Engineer: How does a helical binder grip strands that offer greasy side chains right beside arginines and an aspartate? That is the problem posed by this site on a clan AA aspartic protease from a Chloroflexota bacterium.

The target sequence is: MDGVMSAIREPVVPLGLFGGTSVRFVDAVIDTAFTGWLTLPPEIVADMGLRSAGVRHGALADGREVAFDSYYVTVMLDGDPHRVIAQVAPPPALAGMELFDGYVICIEDSPGGAVTIRPS

The starting minibinder is: MSKKKLFKKMKKLEKKALKQAKKDGESKKTIKLIEDFIEFLNKYIDDGEPIDIKKLKSYLKQLADAIKDDDKLVELLDKLSALIYFAIIKDN

Predicted starting complex, target first:
Amino acid sequence: MDGVMSAIREPVVPLGLFGGTSVRFVDAVIDTAFTGWLTLPPEIVADMGLRSAGVRHGALADGREVAFDSYYVTVMLDGDPHRVIAQVAPPPALAGMELFDGYVICIEDSPGGAVTIRPS
Amino acid sequence: MSKKKLFKKMKKLEKKALKQAKKDGESKKTIKLIEDFIEFLNKYIDDGEPIDIKKLKSYLKQLADAIKDDDKLVELLDKLSALIYFAIIKDN
């Protein structure tokens, strides 16, 4: 898989997303600080009609619980379909470390630099 | 991925989907729908007949409605549809 460093030095990778009758392509930012699979804007989730994977609760620093919506989506990684869980969040879509388990991510850290994702 | 390996994966998922539908006790109507869908796909895989996108989406809609409560089967058919779309995109 191949991506590119953006003008603002974010590593961007194009992802094919599949669910129900829908196919969608998104540019996702690779985020090494995000340990899940994927985040998606709510309009993409709604447009694709993805199946709910449930609501999860997390605690805020003051003890309040926050609910976040989760959805199943199939992501094509290097010709292999993977069913993952996407969390709803504002753009941009984020690609987390769980998505790339077993891959080597190589980043040329300059605008227009190469981003490569290869099996380890 | 080579097209031969991609088609092999599709065939494997077709077999798994039909087996799972029978295991889950899906209706005779639903099993027939899956069989018809597999036959449609195999014209592309085996015979090289181009996929009619309109007909593909119609099958996927009918399947989604028929199996919405069968999560394991939904997963298998979503993976199969991902491979189909990927193959179609590479052909163009």

Analyst: It has to cover the nonpolar surface while accommodating the charges. Every structure and binding outcome here is computed from modeled complexes, not measured. At the start, the binder's fourth helix lies across the target's Phe18, Val23, Phe25, Met76 and Pro81, with its acidic end near the target's Arg51 and Arg83.

Engineer: What does K9L+E75K do?

Analyst: It ranks far lower, and the model finds no reliable pose. In the parent sequence, the binder's Lys9 pairs with target Asp80, and its Glu75 with target Arg83. Leucine cannot form a salt bridge and lysine could repel the arginine, but either mutation might be responsible.

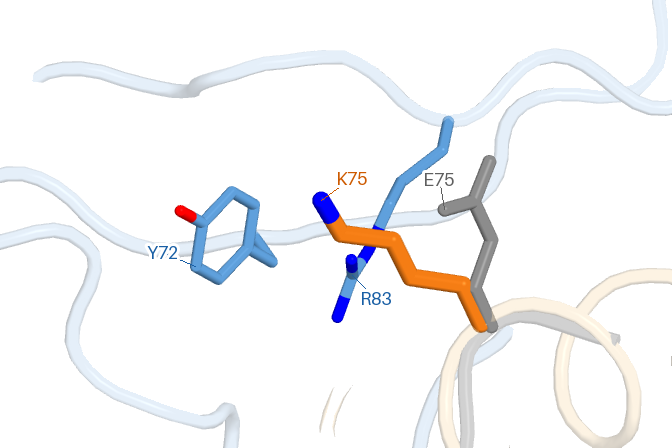
E75K near target Tyr72 and Arg83, overlaid on the earlier pose, with the old side chain gray, the new orange and target residues blue. The close-ups each come from a single predicted structure, whose polar contacts are dashed; some don't hold up in repeat predictions, and the text doesn't count them.

Engineer: And K68E?

Analyst: It is predicted to impair binding. The binder's loop residue Lys68 hydrogen-bonds through its backbone to target Arg51, while Glu68 makes no lasting contact. Target Arg83 also trades the binder's Glu75 for Asp78. An acid near an arginine does not guarantee a pairing.

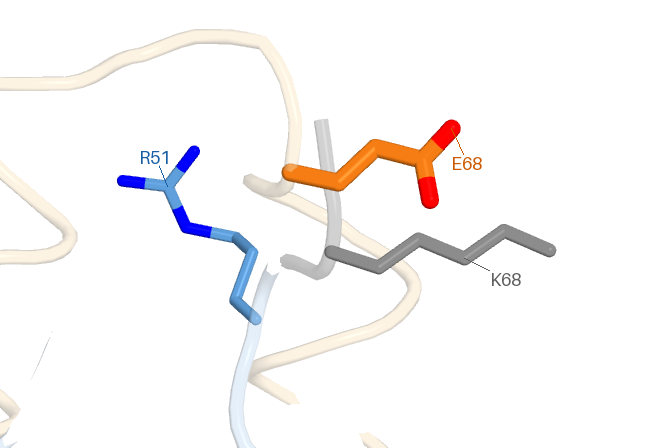
K68E with target Arg51.

Engineer: How does E75R+F86M fare?

Analyst: It comes out far behind in the prediction, without a dependable complex. Arginine replaces the acid facing target Arg83, and flexible methionine replaces a ring resting on target Met76 and Gly79. Charge repulsion is plausible, though the effects cannot be separated.

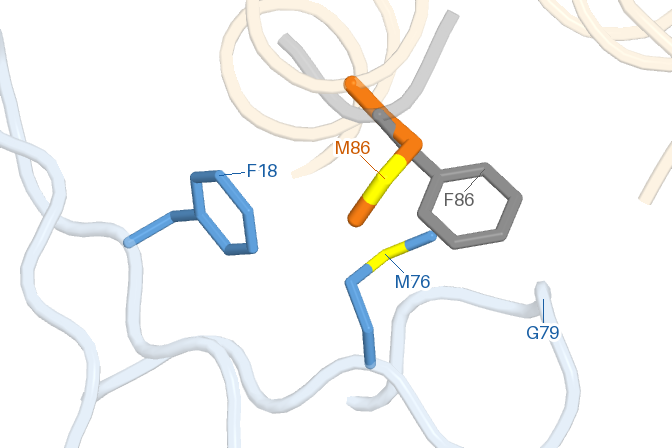
F86M with target Phe18, Met76 and Gly79.

Engineer: What about K79M, on the fourth helix?

Analyst: That ranks worse. Methionine lies against target Pro81 just as lysine does, so local packing does not explain it. The binder's Asp71 and Glu75 lose their salt bridges to target Arg83, which takes up Asp78 instead.

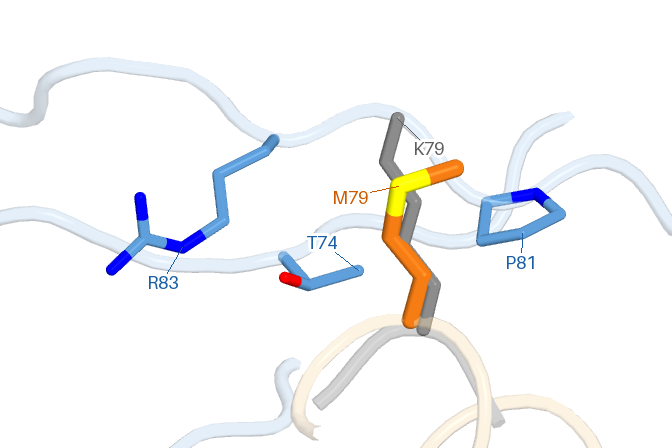
K79M with target Thr74, Pro81 and Arg83.

Engineer: What happens with D71Q+E75V?

Analyst: The variant is much less likely to bind, by the model, and has no convincing placement. The binder's Asp71 pairs with target Arg51 and Arg83, and Glu75 with Arg83. Neutralizing both presumably leaves this positive patch poorly matched.

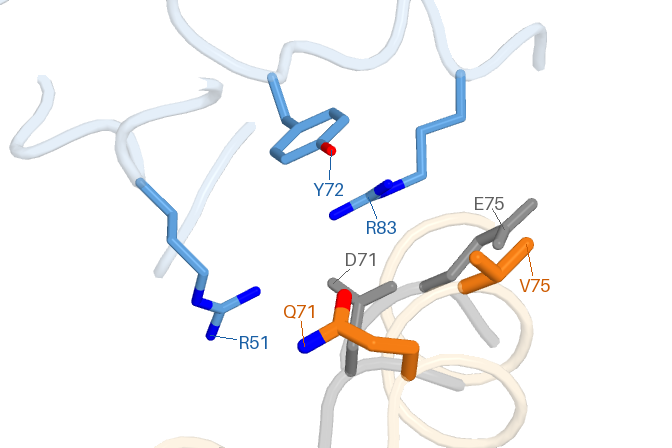
D71Q+E75V with target Arg51, Tyr72 and Arg83.

Engineer: And I67V+F86M?

Analyst: It ranks lower. Neither isoleucine nor valine at binder loop position 67 holds a contact. Met86 keeps target Met76 and exchanges Gly79 for Phe18. Target Arg83 again swaps Asp71 and Glu75 for Asp78, and the binder's Val74 leaves target Arg51. Neither mutation can be blamed alone.

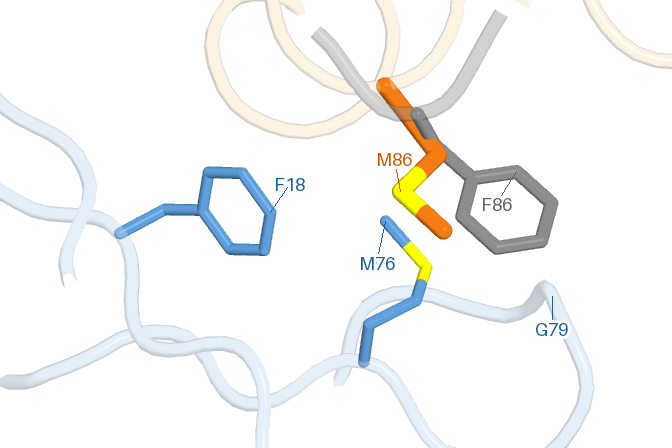
F86M with target Phe18, Met76 and Gly79.

Engineer: What does Y85N do?

Analyst: It is predicted to impair binding. Asparagine still reaches target Phe18 and Val23, but probably covers them less well than an aromatic ring. The binder's Ala82 gains target Thr74, while the same rearrangement occurs at the arginines.

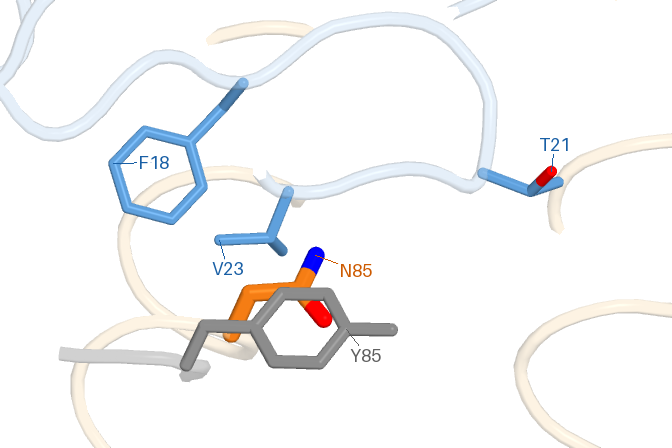
Y85N with target Phe18, Thr21 and Val23.

Engineer: How about A64N, on the third helix?

Analyst: It ranks higher and becomes the parent sequence. Alanine makes no steady contact, whereas asparagine reaches Gly20 in a target loop. Glycine leaves its backbone accessible, which may suit a small polar amide.

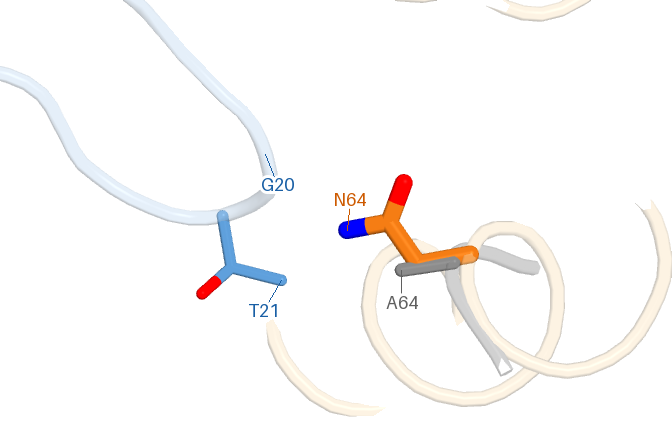
A64N with target Gly20 and Thr21.

Engineer: What comes of S81E+A82Y?

Analyst: It ranks far worse, with no trustworthy pose. The binder's Ser81 has no regular partner, while Ala82 sits against target Phe18 and Met76. A rigid tyrosine may crowd that space, or glutamate may bring charge too near the nonpolar surface.

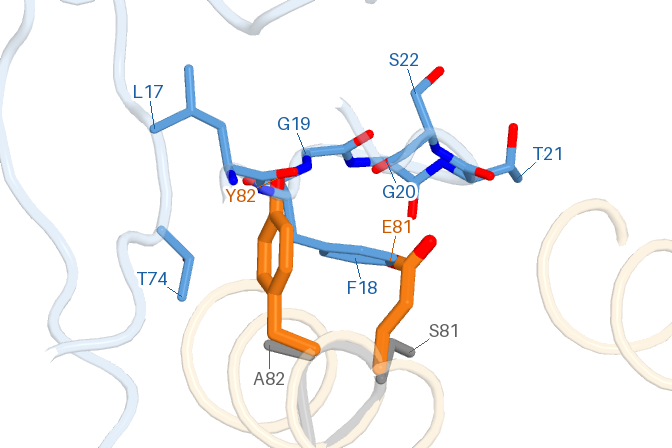
S81E+A82Y overlaid on the earlier pose, with target Leu17, Phe18, Gly20, Thr21 and Thr74.

Engineer: And F86K?

Analyst: That is predicted to impair binding severely, and the model cannot settle on a complex. The binder's Phe86 rests on target Met76. Lysine would put a charge against this greasy side chain, probably at a cost in lost hydration.

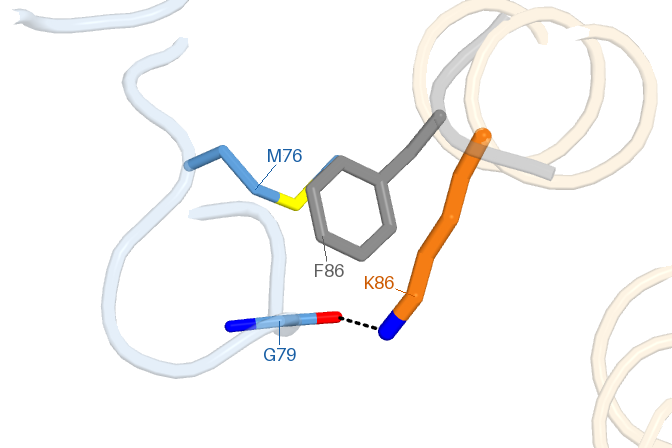
F86K with target Met76 and Gly79.

Engineer: Does K57R change anything?

Analyst: It ranks about level, so the parent sequence stays. Lys57, on the binder's third helix, only grazes target Thr21, and arginine holds no contact. There seems little to lose here.

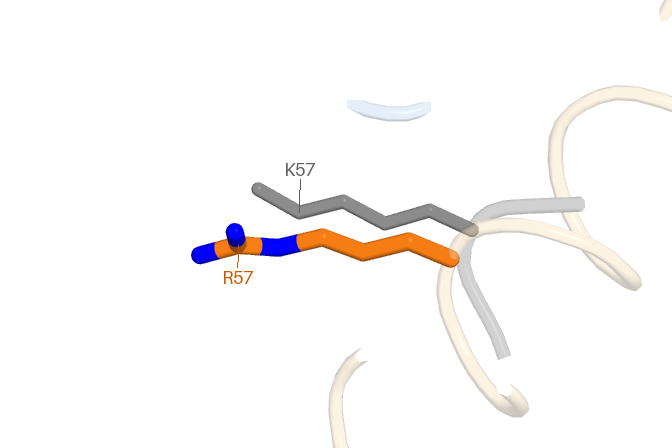
K57R, with no target residue close enough to draw.

Engineer: What about D71Q alone?

Analyst: It comes out behind in the prediction. The binder's Asp71 bridges target Arg51 and Arg83, while neutral glutamine merely brushes Arg83. The Lys68 hydrogen bond and Glu75 salt bridge also go, although Asp78 pairs with Arg83. The charge at 71 appears to anchor this end.

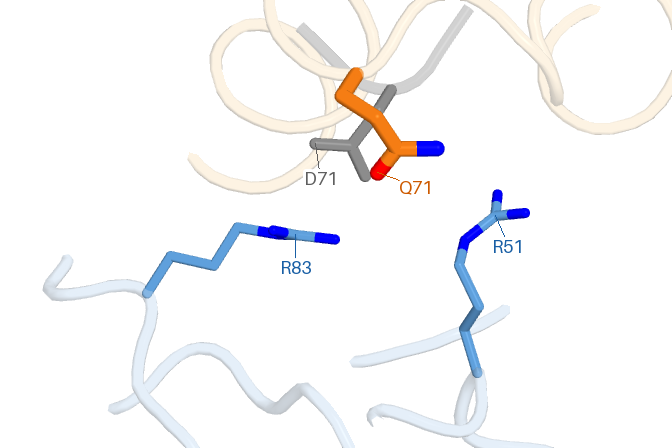
D71Q with target Arg51 and Arg83.

Engineer: And K68Y?

Analyst: The prediction is essentially unchanged, and tyrosine is not kept. It preserves the hydrogen bond to target Arg51, which uses the binder's backbone and so need not depend on lysine.

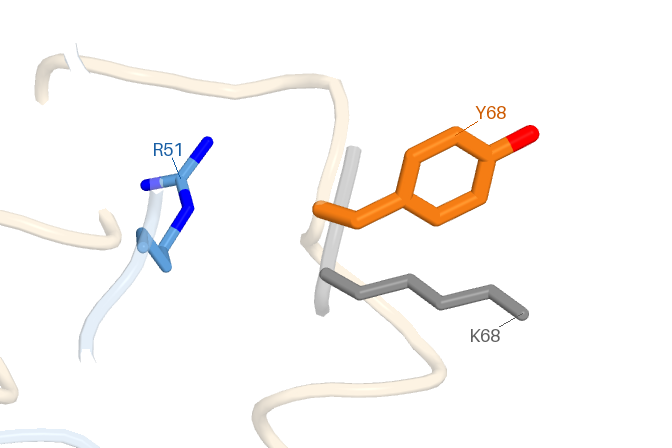
K68Y with target Arg51.

Engineer: How does K68E+S81G fare?

Analyst: It ranks better, and both mutations enter the parent sequence. Glu68 loses the bond to target Arg51, Glu75 loses its salt bridge, and Gly81 only skims target Phe18, so the contacts do not explain the gain. Removing the serine side chain might let the helix sit closer. But S81G is not isolated, and K68E's earlier setback came without Asn64, so credit stays with the pair.

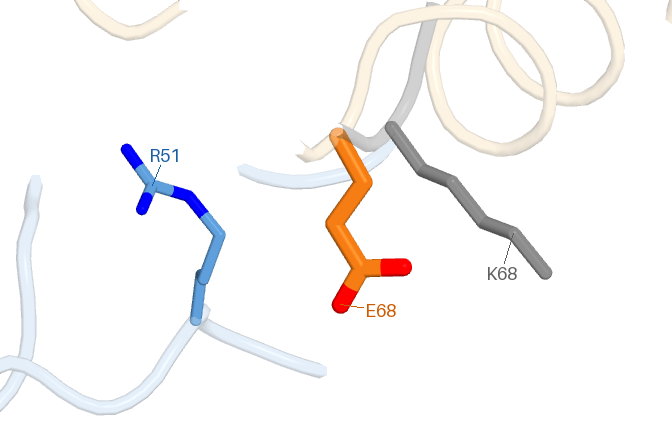
K68E with target Arg51.

Engineer: What does A82L do?

Analyst: It is predicted to improve binding, and is carried forward. In this parent sequence, alanine touches only target Phe18, while leucine also reaches Thr74, Val75, Met76 and Pro81. It seems to fill a hydrophobic hollow, with a fit that tyrosine may lack. The binder's Lys57 and Tyr85 also settle against target Thr21.

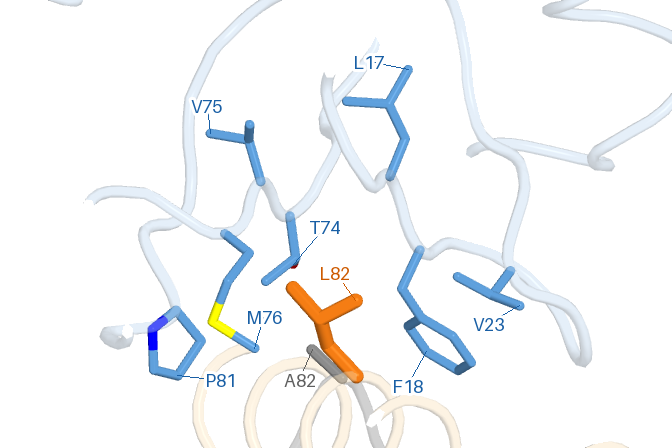
A82L with target Phe18, Thr74, Val75, Met76 and Pro81.

Engineer: And E75D?

Analyst: It ranks about the same and is not adopted. Glu75 now only leans on target Arg83, and aspartate restores a salt bridge. However, the binder's Lys9 loses a hydrogen bond to the backbone of target Gly79. An added ion pair need not bring a net gain.

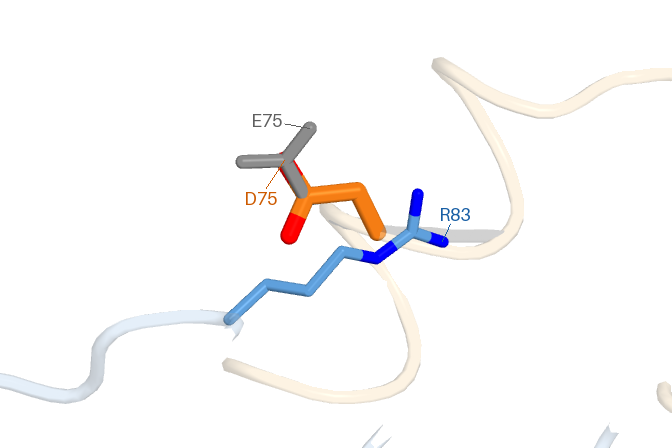
E75D with target Arg83.

Engineer: What about L83S?

Analyst: The variant is less likely to bind, by the model. The binder's Leu83 covers target Met76 and Pro81, which small, polar serine scarcely reaches. Lost nonpolar packing is the likely cause, though the Lys9 bond to target Gly79 also disappears.

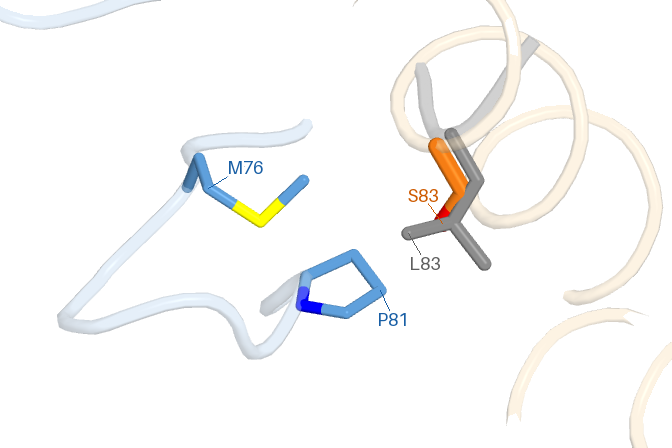
L83S with target Met76 and Pro81.

Engineer: How does F86A compare?

Analyst: It comes out about even, and phenylalanine stays. The ring lies against target Gly16, Phe25 and Met76, whereas alanine just grazes Met76, and the binder's Ile67 loses a backbone bond to target Arg51. The contacts would suggest a penalty. With Leu82 present, bulk here appears dispensable, and lysine's earlier trouble may reflect its charge.

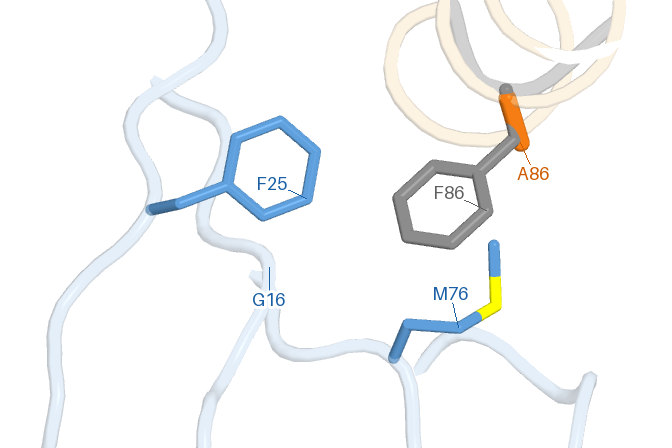
F86A with target Gly16, Phe25 and Met76.

Engineer: And D71E+L82K?

Analyst: It ranks far lower, with no credible pose. Glutamate keeps the charge that Asp71 offers target Arg83 but lengthens its reach. Lysine puts a charge where Leu82 nestles among target Phe18, Met76 and Pro81. That seems the likelier cause, though neither mutation is isolated.

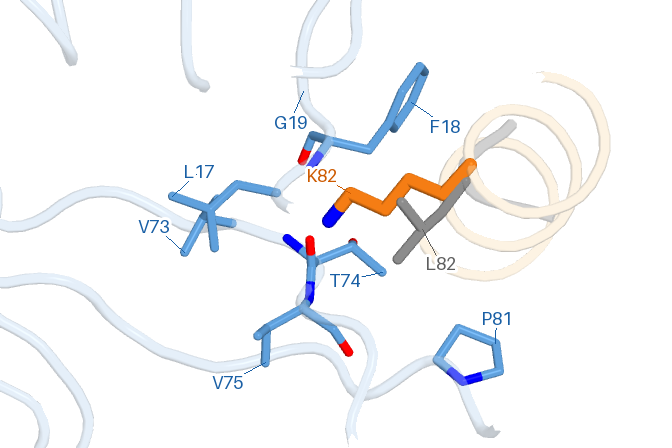
L82K overlaid on the earlier pose, with target Phe18, Thr74, Val75 and Pro81.

Engineer: Which design ranks best overall?

Analyst: The one carrying A64N+K68E+S81G+A82L, which ranks far above the start and has a confidently modeled interface.

Its sequence is: MSKKKLFKKMKKLEKKALKQAKKDGESKKTIKLIEDFIEFLNKYIDDGEPIDIKKLKSYLKQLNDAIEDDDKLVELLDKLGLLIYFAIIKDN

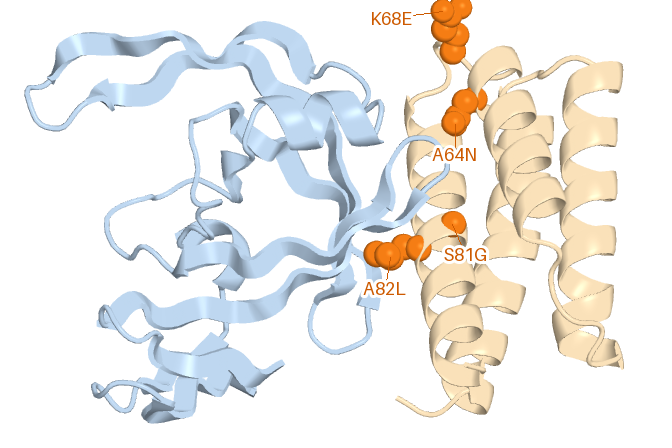
The whole final complex, with the target pale blue, the binder pale orange and side chains that differ from the start as orange spheres.

Engineer: So what does this target want from a binder?

Analyst: The predictions favor a nonpolar face on the binder's fourth helix: leucine at 82 between target Phe18, Met76 and Pro81, leucine at 83 beside it, and tyrosine at 85 over target Phe18 and Val23. Position 86 tolerates phenylalanine or alanine in the final setting.

Around that core, they favor aspartate at binder position 71 for target Arg83, either acid at 75, and lysine over methionine at 79. Asparagine suits 64, where in the final model it hydrogen-bonds to the backbone of target Gly20. Glu68 and Gly81 are supported only as a pair.

They disfavor small polar residues at 83 and 85, lysine at 86, and neutralizing 71. On the weaker evidence of paired mutations, they also argue against lysine or tyrosine at 82, and against a positive charge at 75, facing the target's Arg83.